The target is large ribosomal subunit protein uL10 from Entomospira, possibly a single domain of it.

Target sequence: MERKIQPKKIEAAKKLVQEIGGAKDLFFTEYQGLTVKQLTTLRKELRTHDATYAVVKNSMVRAAFRELGKSDLDKYFVGTSAIMFTHGEESGPAAKALTTFAKENKALVVKGGYVGGEEYDANAVISYSQLPTRIDLIAMLARTLNEPVAQFARALQAVADQKEA

Starting nanobody, numbered sequentially along the chain: QVQLQESGGGLVQAGGSLRLTCALSERSSGLAEMGWFRQPPGKEREFVASLNPRDGSTHYTDSVKGRFTISRDNAENTLYLQMNSLKTEDTAVYYCAATYIRKSGSGGYDDYWGQGTQVTVSS

Predicted complex (target, then binder):
């Protein structure tokens, strides 16, 4: 009796492994309490940023992570889990759409991510999704150089130079 | 902890060229921006050039456009500043800088600076 063997279950597990391994970046969420309308809206928005959003079974994700050597990410898959998979050149716009939706819909909780081969906690995903503009980043670097103590030292040097005259 | 190490500074005649190198101690997807600053004698530090590692875009201060080129090598985790047609006003201590996303804890960003390398352009 081969009633327990289902080719479709084996195919679905292989497909999840392929989907995880083929994605650019992964973002981990808990979606309990979202309505079907909210999920549909989220999926449509994320597709405009070359991202797909899938509800997942925790045991199947853990098996896929084990095969891919990513078992240290298992900790994110407790409760009612879903993954955003990004596929485009940049994950920033998709991540921004996801975190903006979570602000507006409290049932969606962003728990972490796997970005560029590195683990991000929830706060890091928020920082990633809300990176300042290039001009703001340049300004932040420049401000570190112009500390008040350095300006005070320059004023003292100007007084010293006057005494040579 | 991220460390930045500049090299390639020195004495060069006006019209000459130098290539500055900045080695970053950690490869990280959290690298948000990198750049070069300089401090001329008796002046405040000023922006020279920046590179966004996520999309490759660059920005230059006006006084160096067309003469300086910022670039990076992902394989060696290094940032370069190619300085051509050097002028005496390019004399300064040059600093490499980088901004990283904080990957765990309170969120936000961390800024890191090198120690600086002296560039002196003689007439």

All structures and binding effects here are computed, not measured.

## Variant 1: position 103

The CDR3 mutation p.Lys103His gives a much poorer predicted binder than the starting design, our first template. Lys103 lies against target Glu118 and Tyr120, forms a salt bridge with Glu118, and hydrogen-bonds backbone to backbone with Asp121. With histidine, no reliable binding geometry emerges. A shorter, mostly neutral side chain probably cannot replace that ion pair.

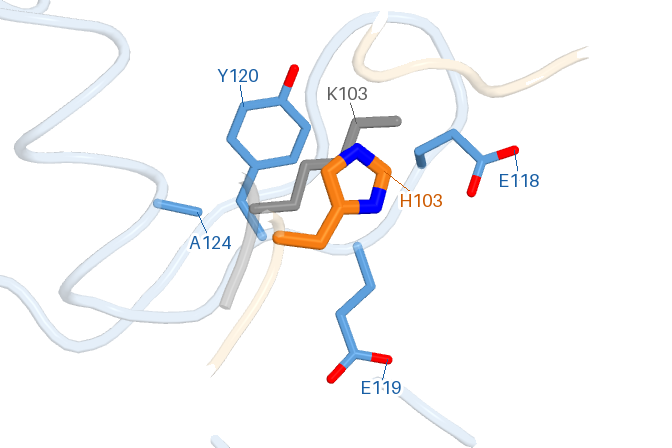
p.Lys103His beside target Glu118, Glu119, Tyr120 and Ala124, with the old side chain gray, the new one orange and target residues blue. The close-ups each come from a single predicted structure, whose polar contacts are dashed; the discussion ignores those that don't recur across predictions.

## Variant 2: positions 33, 57 and 102

Together, p.Glu33Gly, p.Ser57Tyr and p.Arg102Trp are predicted to weaken binding greatly. In the template, Glu33 rests on target Leu137, Ser57 hydrogen-bonds to Arg134, and Arg102 only grazes Ala124. The variant cannot be placed reliably, so lost contacts and added bulk both remain possible causes.

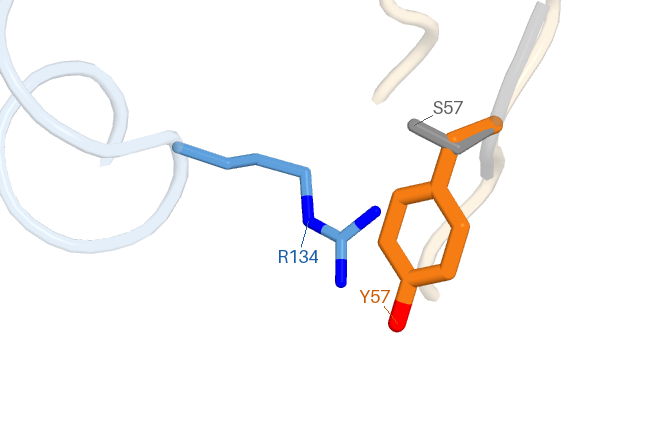
p.Ser57Tyr near target Arg134, with the variant laid onto the template's pose.

## Variant 3: positions 28, 57 and 101

Combining p.Ser28Glu, p.Ser57Tyr and p.Ile101Met also yields a far poorer predicted binder. The two serines hydrogen-bond to target Glu118 and Arg134, respectively, while Ile101 nestles against Tyr128 and Leu131. Glutamate at 28 might repel Glu118, but with the new arrangement uncertain and three changes made, that is conjecture.

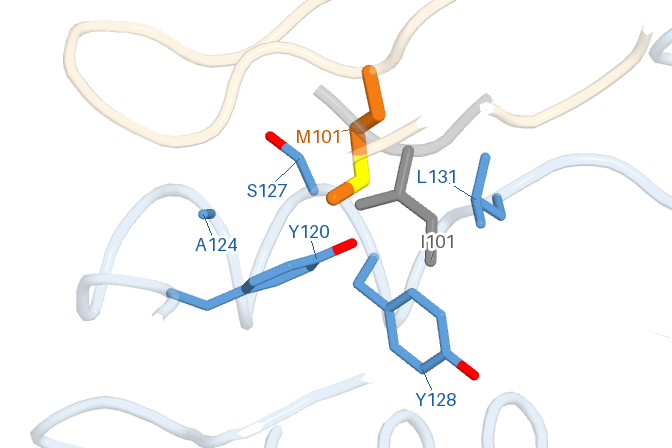
p.Ile101Met among target Tyr120, Ala124, Ser127, Tyr128 and Leu131.

## Variant 4: positions 102 and 103

The pair p.Arg102Met and p.Lys103Glu sharply weakens predicted binding. No dependable complex is found. Arg102 has little contact to lose, whereas reversing the charge at 103 would set an acid against target Glu118. This fits the histidine result, although methionine may contribute.

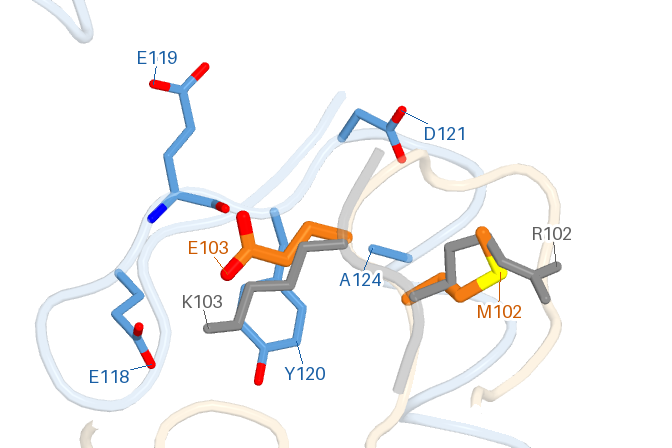
p.Arg102Met and p.Lys103Glu laid onto the template's pose, near target Glu118, Glu119, Tyr120, Asp121 and Ala124.

## Variant 5: positions 32 and 106

With p.Ala32Trp and p.Ser106Thr, the nanobody is a much poorer predicted binder. Ala32 in CDR1 skims target Leu131 and Leu137, and Ser106 in CDR3 skims Asn123. The variant's placement is unresolved. Tryptophan may simply not fit, since light contact need not mean spare room.

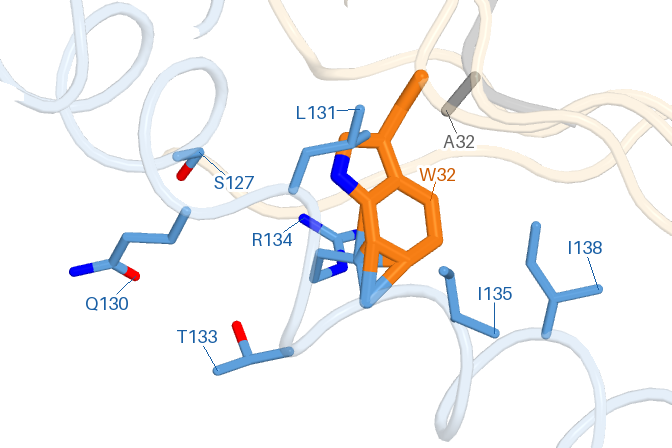
p.Ala32Trp with target Ser127, Gln130, Leu131, Thr133, Arg134, Ile135 and Ile138.

## Variant 6: position 104

In CDR3, p.Ser104Tyr is predicted to weaken binding. Serine brushes target Asp121, while tyrosine settles against Glu119. However, the nanobody shifts: Ser28 and the Ser29 backbone lose hydrogen bonds to target Glu118, and framework Phe47 leaves Ile138. The local gain apparently costs more elsewhere.

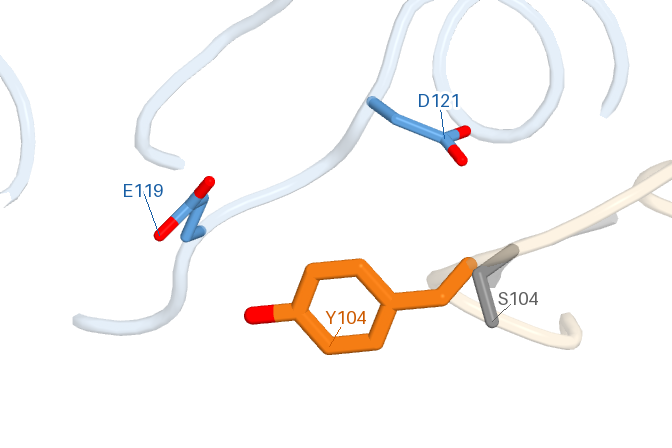
p.Ser104Tyr beside target Glu119 and Asp121.

## Variant 7: positions 58 and 111

Introducing p.Thr58Glu and p.Asp111Pro makes a better predicted binder, which becomes the template. Thr58 in CDR2 grazes target Arg134, and its replacement makes no lasting contact. In CDR3, Asp111 lies against target Leu141, whereas proline meets Met140.

As the nanobody repositions, Ala32, Thr99 and Ile101 gain contacts with target Pro132, Met140 and Tyr120, respectively, while Phe47 loses Ile138 and Ala97 loses Leu141. Proline plausibly suits this hydrophobic helix better than a carboxylate, but neither mutation is tested alone.

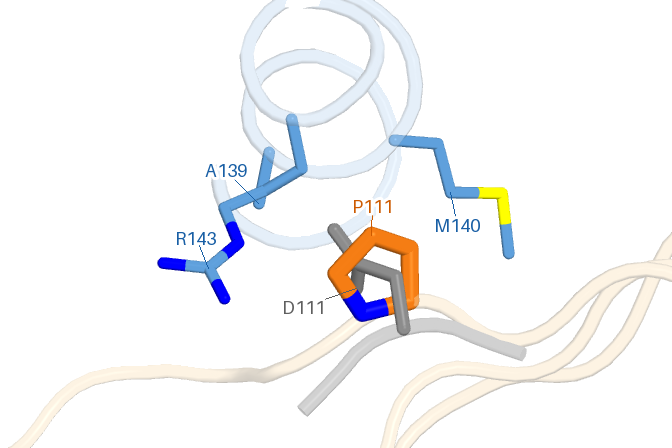
p.Asp111Pro near target Ala139, Met140 and Arg143, with the old binder laid onto the new pose.

## Variant 8: positions 28, 59 and 108

Predicted binding weakens greatly with p.Ser28Lys, p.His59Tyr and p.Gly108Thr. Ser28 hydrogen-bonds to target Glu118, the Gly108 backbone bonds to Ser127, and His59 has no persistent partner. No trustworthy arrangement results. Lysine looks complementary to Glu118, but any benefit could be masked, perhaps by threonine distorting CDR3.

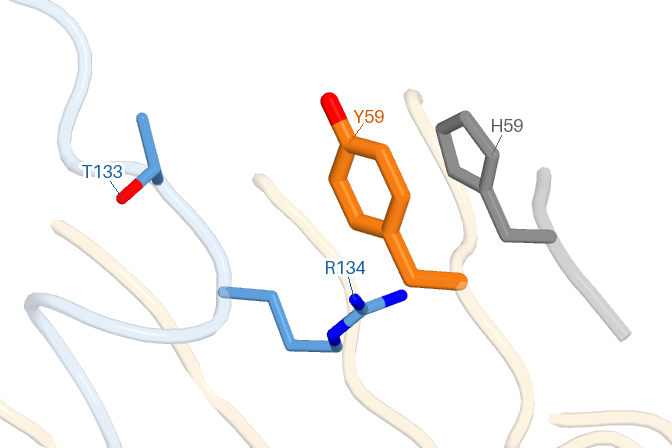
p.His59Tyr near target Thr133 and Arg134.

## Variant 9: positions 30, 50 and 99

The combination p.Gly30Ala, p.Ser50Asp and p.Thr99Val is predicted to strengthen binding and is carried forward. Ala30 keeps glycine's backbone hydrogen bond to target Tyr120. In CDR2, Ser50 hardly reaches target Leu137, whereas aspartate contacts Arg134 and Ile138 and forms a salt bridge with the arginine. Valine at 99 trades threonine's contact with target Met140 for Leu137 and Leu141.

The nanobody shifts again. Ala32 moves from target Pro132 to Leu131, Arg54 reaches Glu90, and Ala97 regains Leu141, while Ile101 leaves Tyr120 and the Ser29 backbone releases Glu118. Both the ion pair and a nonpolar side chain against leucines are plausible gains, though the credit cannot be divided.

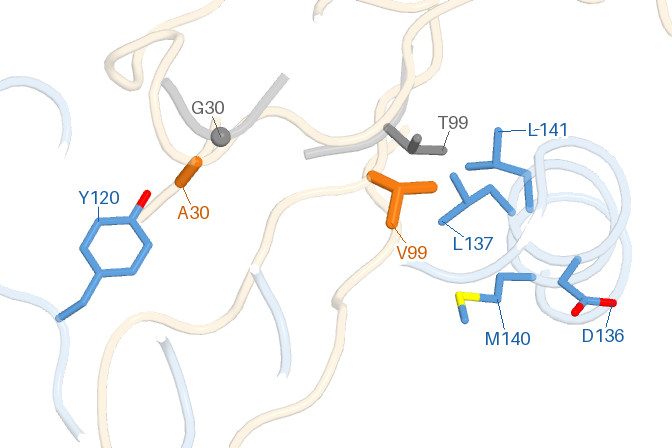
p.Thr99Val and p.Gly30Ala with target Tyr120, Asp136, Leu137, Met140 and Leu141.

## Variant 10: positions 50 and 105

Adding p.Asp50Tyr and p.Gly105Tyr produces a far poorer predicted binder. Tyrosine at 50 removes the charge paired with target Arg134, and at 105 it adds bulk where the backbone hydrogen-bonds to Asp121 and Asn123. Either could explain why no convincing complex appears.

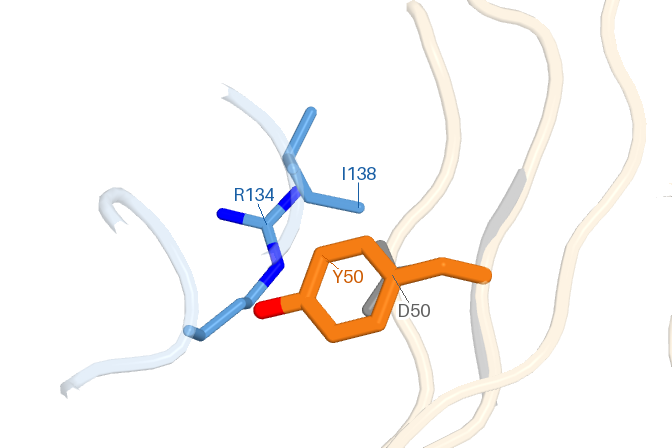
p.Asp50Tyr near target Arg134 and Ile138, with the variant laid onto the template's pose.

## Variant 11: positions 50 and 112

Pairing p.Asp50Tyr with p.Tyr112Trp is predicted to weaken binding greatly. Tyr50 touches target Arg134 and Leu137, but the salt bridge is gone, as is a hydrogen bond from binder His59 to Arg134. Trp112 loses tyrosine's faint contact with target Leu141. Other contacts reshuffle, with Ile101 exchanging target Leu131 for Ala124. Losing the polar grip on Arg134 seems the likeliest cause.

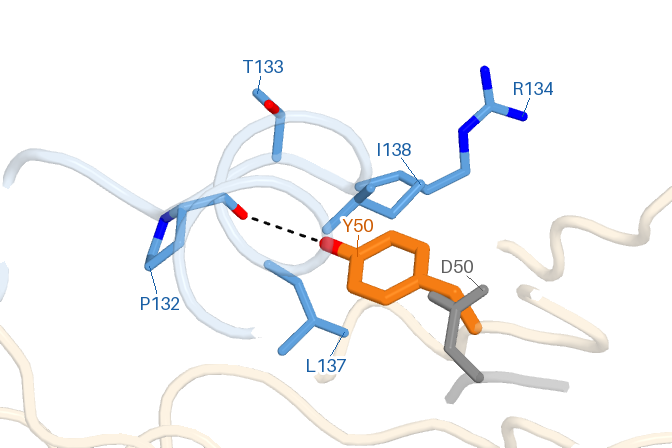
p.Asp50Tyr among target Pro132, Thr133, Arg134, Leu137 and Ile138.

## Variant 12: position 34

On its own, p.Met34Ile gives a better predicted binder and the next template. Neither side chain at this CDR1 position steadily touches the target, yet the Ser29 backbone recovers its hydrogen bond to target Glu118. The effect is presumably indirect, perhaps through better support of the loop.

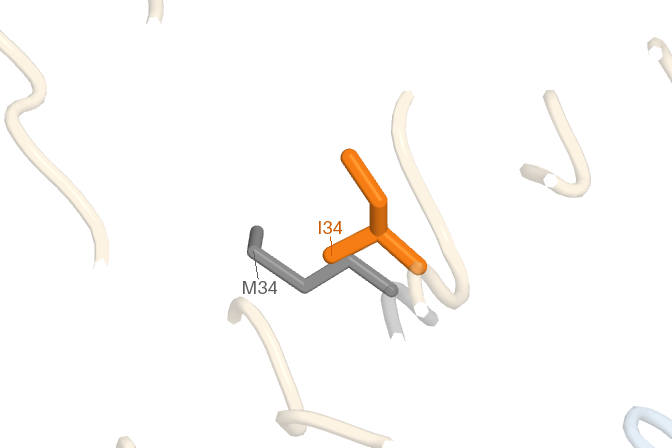
p.Met34Ile, with no target residue close enough to be drawn.

## Variant 13: position 107

The CDR3 mutation p.Gly107Trp weakens predicted binding. Glycine lightly touches target Asn123 and Ser127, and tryptophan lies more fully against Asn123. The contacts do not explain the decline; the loop may need glycine's flexibility.

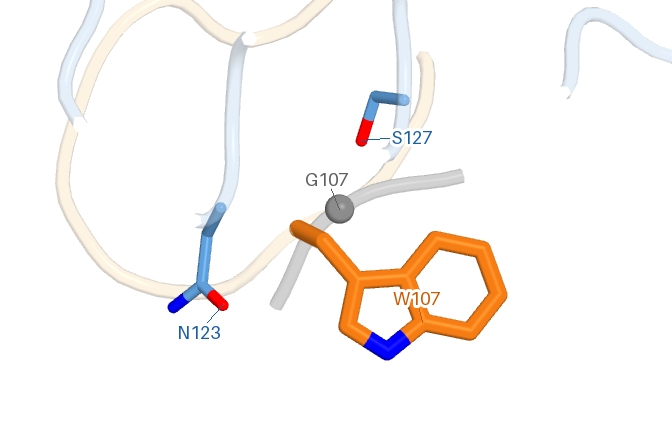
p.Gly107Trp beside target Asn123 and Ser127.

## Variant 14: position 109

A much poorer predicted binder results from p.Tyr109Ser. Tyr109 hydrogen-bonds to the backbone of target Ser127 and Gln130 and lies against Ser127, Leu131, Pro132 and Met140. Serine retains only Met140, and new contacts from Val99 and Pro111 to that methionine do not compensate. The ring appears to supply both nonpolar surface and the reach for hydrogen bonding.

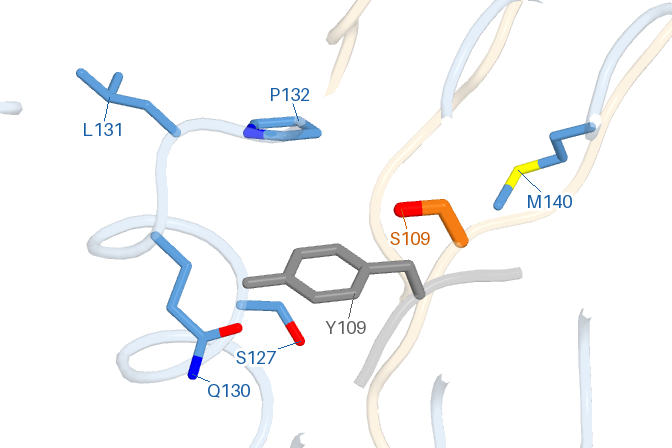
p.Tyr109Ser with target Ser127, Gln130, Leu131, Pro132 and Met140.

## Variant 15: position 105

The mutation p.Gly105Arg is predicted to weaken binding. Glycine's backbone hydrogen bonds to target Asp121 and Asn123 give way to glancing contact, and binder Lys103 fits less closely against Glu118. Despite the nearby acid, a large side chain seems to hinder this loop's close approach, consistent with the earlier tyrosine variant.

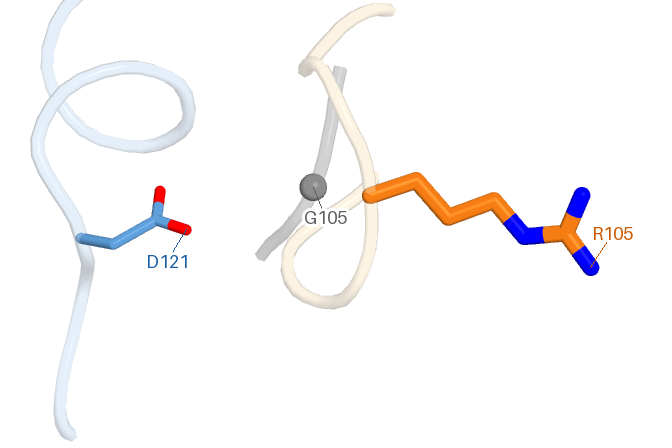
p.Gly105Arg beside target Asp121.

## Variant 16: positions 28, 50 and 102

Together, p.Ser28Pro, p.Asp50Tyr and p.Arg102Ser make a far poorer predicted binder. They remove the hydroxyl at the hydrogen bond to target Glu118, the acid paired with Arg134, and an arginine grazing Ala124. No reliable placement remains to separate these effects.

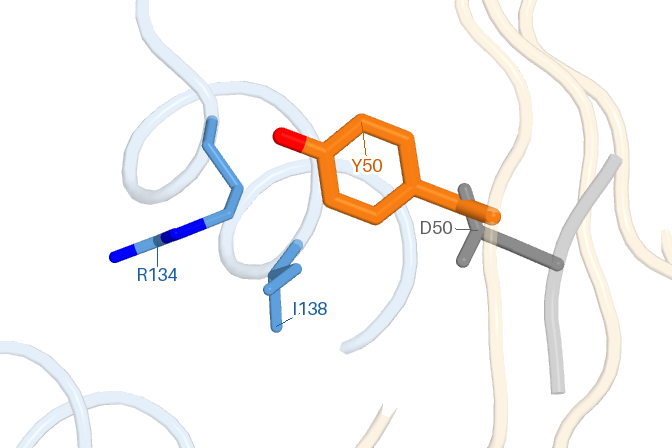
p.Asp50Tyr near target Arg134 and Ile138.

## The resulting design

The best design is variant 12, carrying p.Gly30Ala, p.Met34Ile, p.Ser50Asp, p.Thr58Glu, p.Thr99Val and p.Asp111Pro. It is a far better predicted binder than the start, with a confidently modelled interface.

Final sequence: QVQLQESGGGLVQAGGSLRLTCALSERSSALAEIGWFRQPPGKEREFVADLNPRDGSEHYTDSVKGRFTISRDNAENTLYLQMNSLKTEDTAVYYCAAVYIRKSGSGGYDPYWGQGTQVTVSS

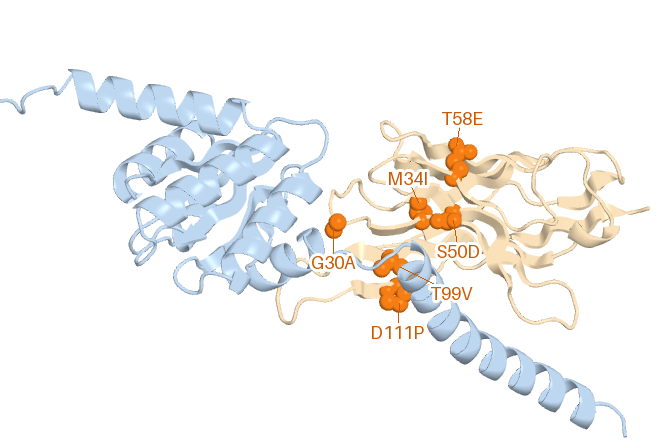
The final complex, with the target pale blue, the binder pale orange and side chains that differ from the start as orange spheres.

## What this target wants

Along the target's strand and loop from Val115 to Asp121, the predictions favor Lys103 paired with Glu118, and small hydrogen-bonding serines at binder positions 28 and 29. Isoleucine at 34 appears to help indirectly.

Around target Ser127 to Pro132, they favor the aromatic Tyr109, with Ile101 and a small Ala32 against Leu131. Target Arg134 is best served by Asp50 and His59. The hydrophobic helix from Leu137 to Leu145 suits nonpolar partners: Val99, Pro111, and framework Phe37, Phe47 and Trp113. Support for the residues at 50, 99 and 111 comes only from combined mutations.

The predictions argue against removing the charge at 103, shrinking Tyr109, or putting bulky side chains at 104, 105 and 107. Tyrosine at 50 appears only in much poorer predicted binders, though never alone. Above all, they favor a CDR3 that stays slim where its backbone meets the target, even when a larger residue would add a contact.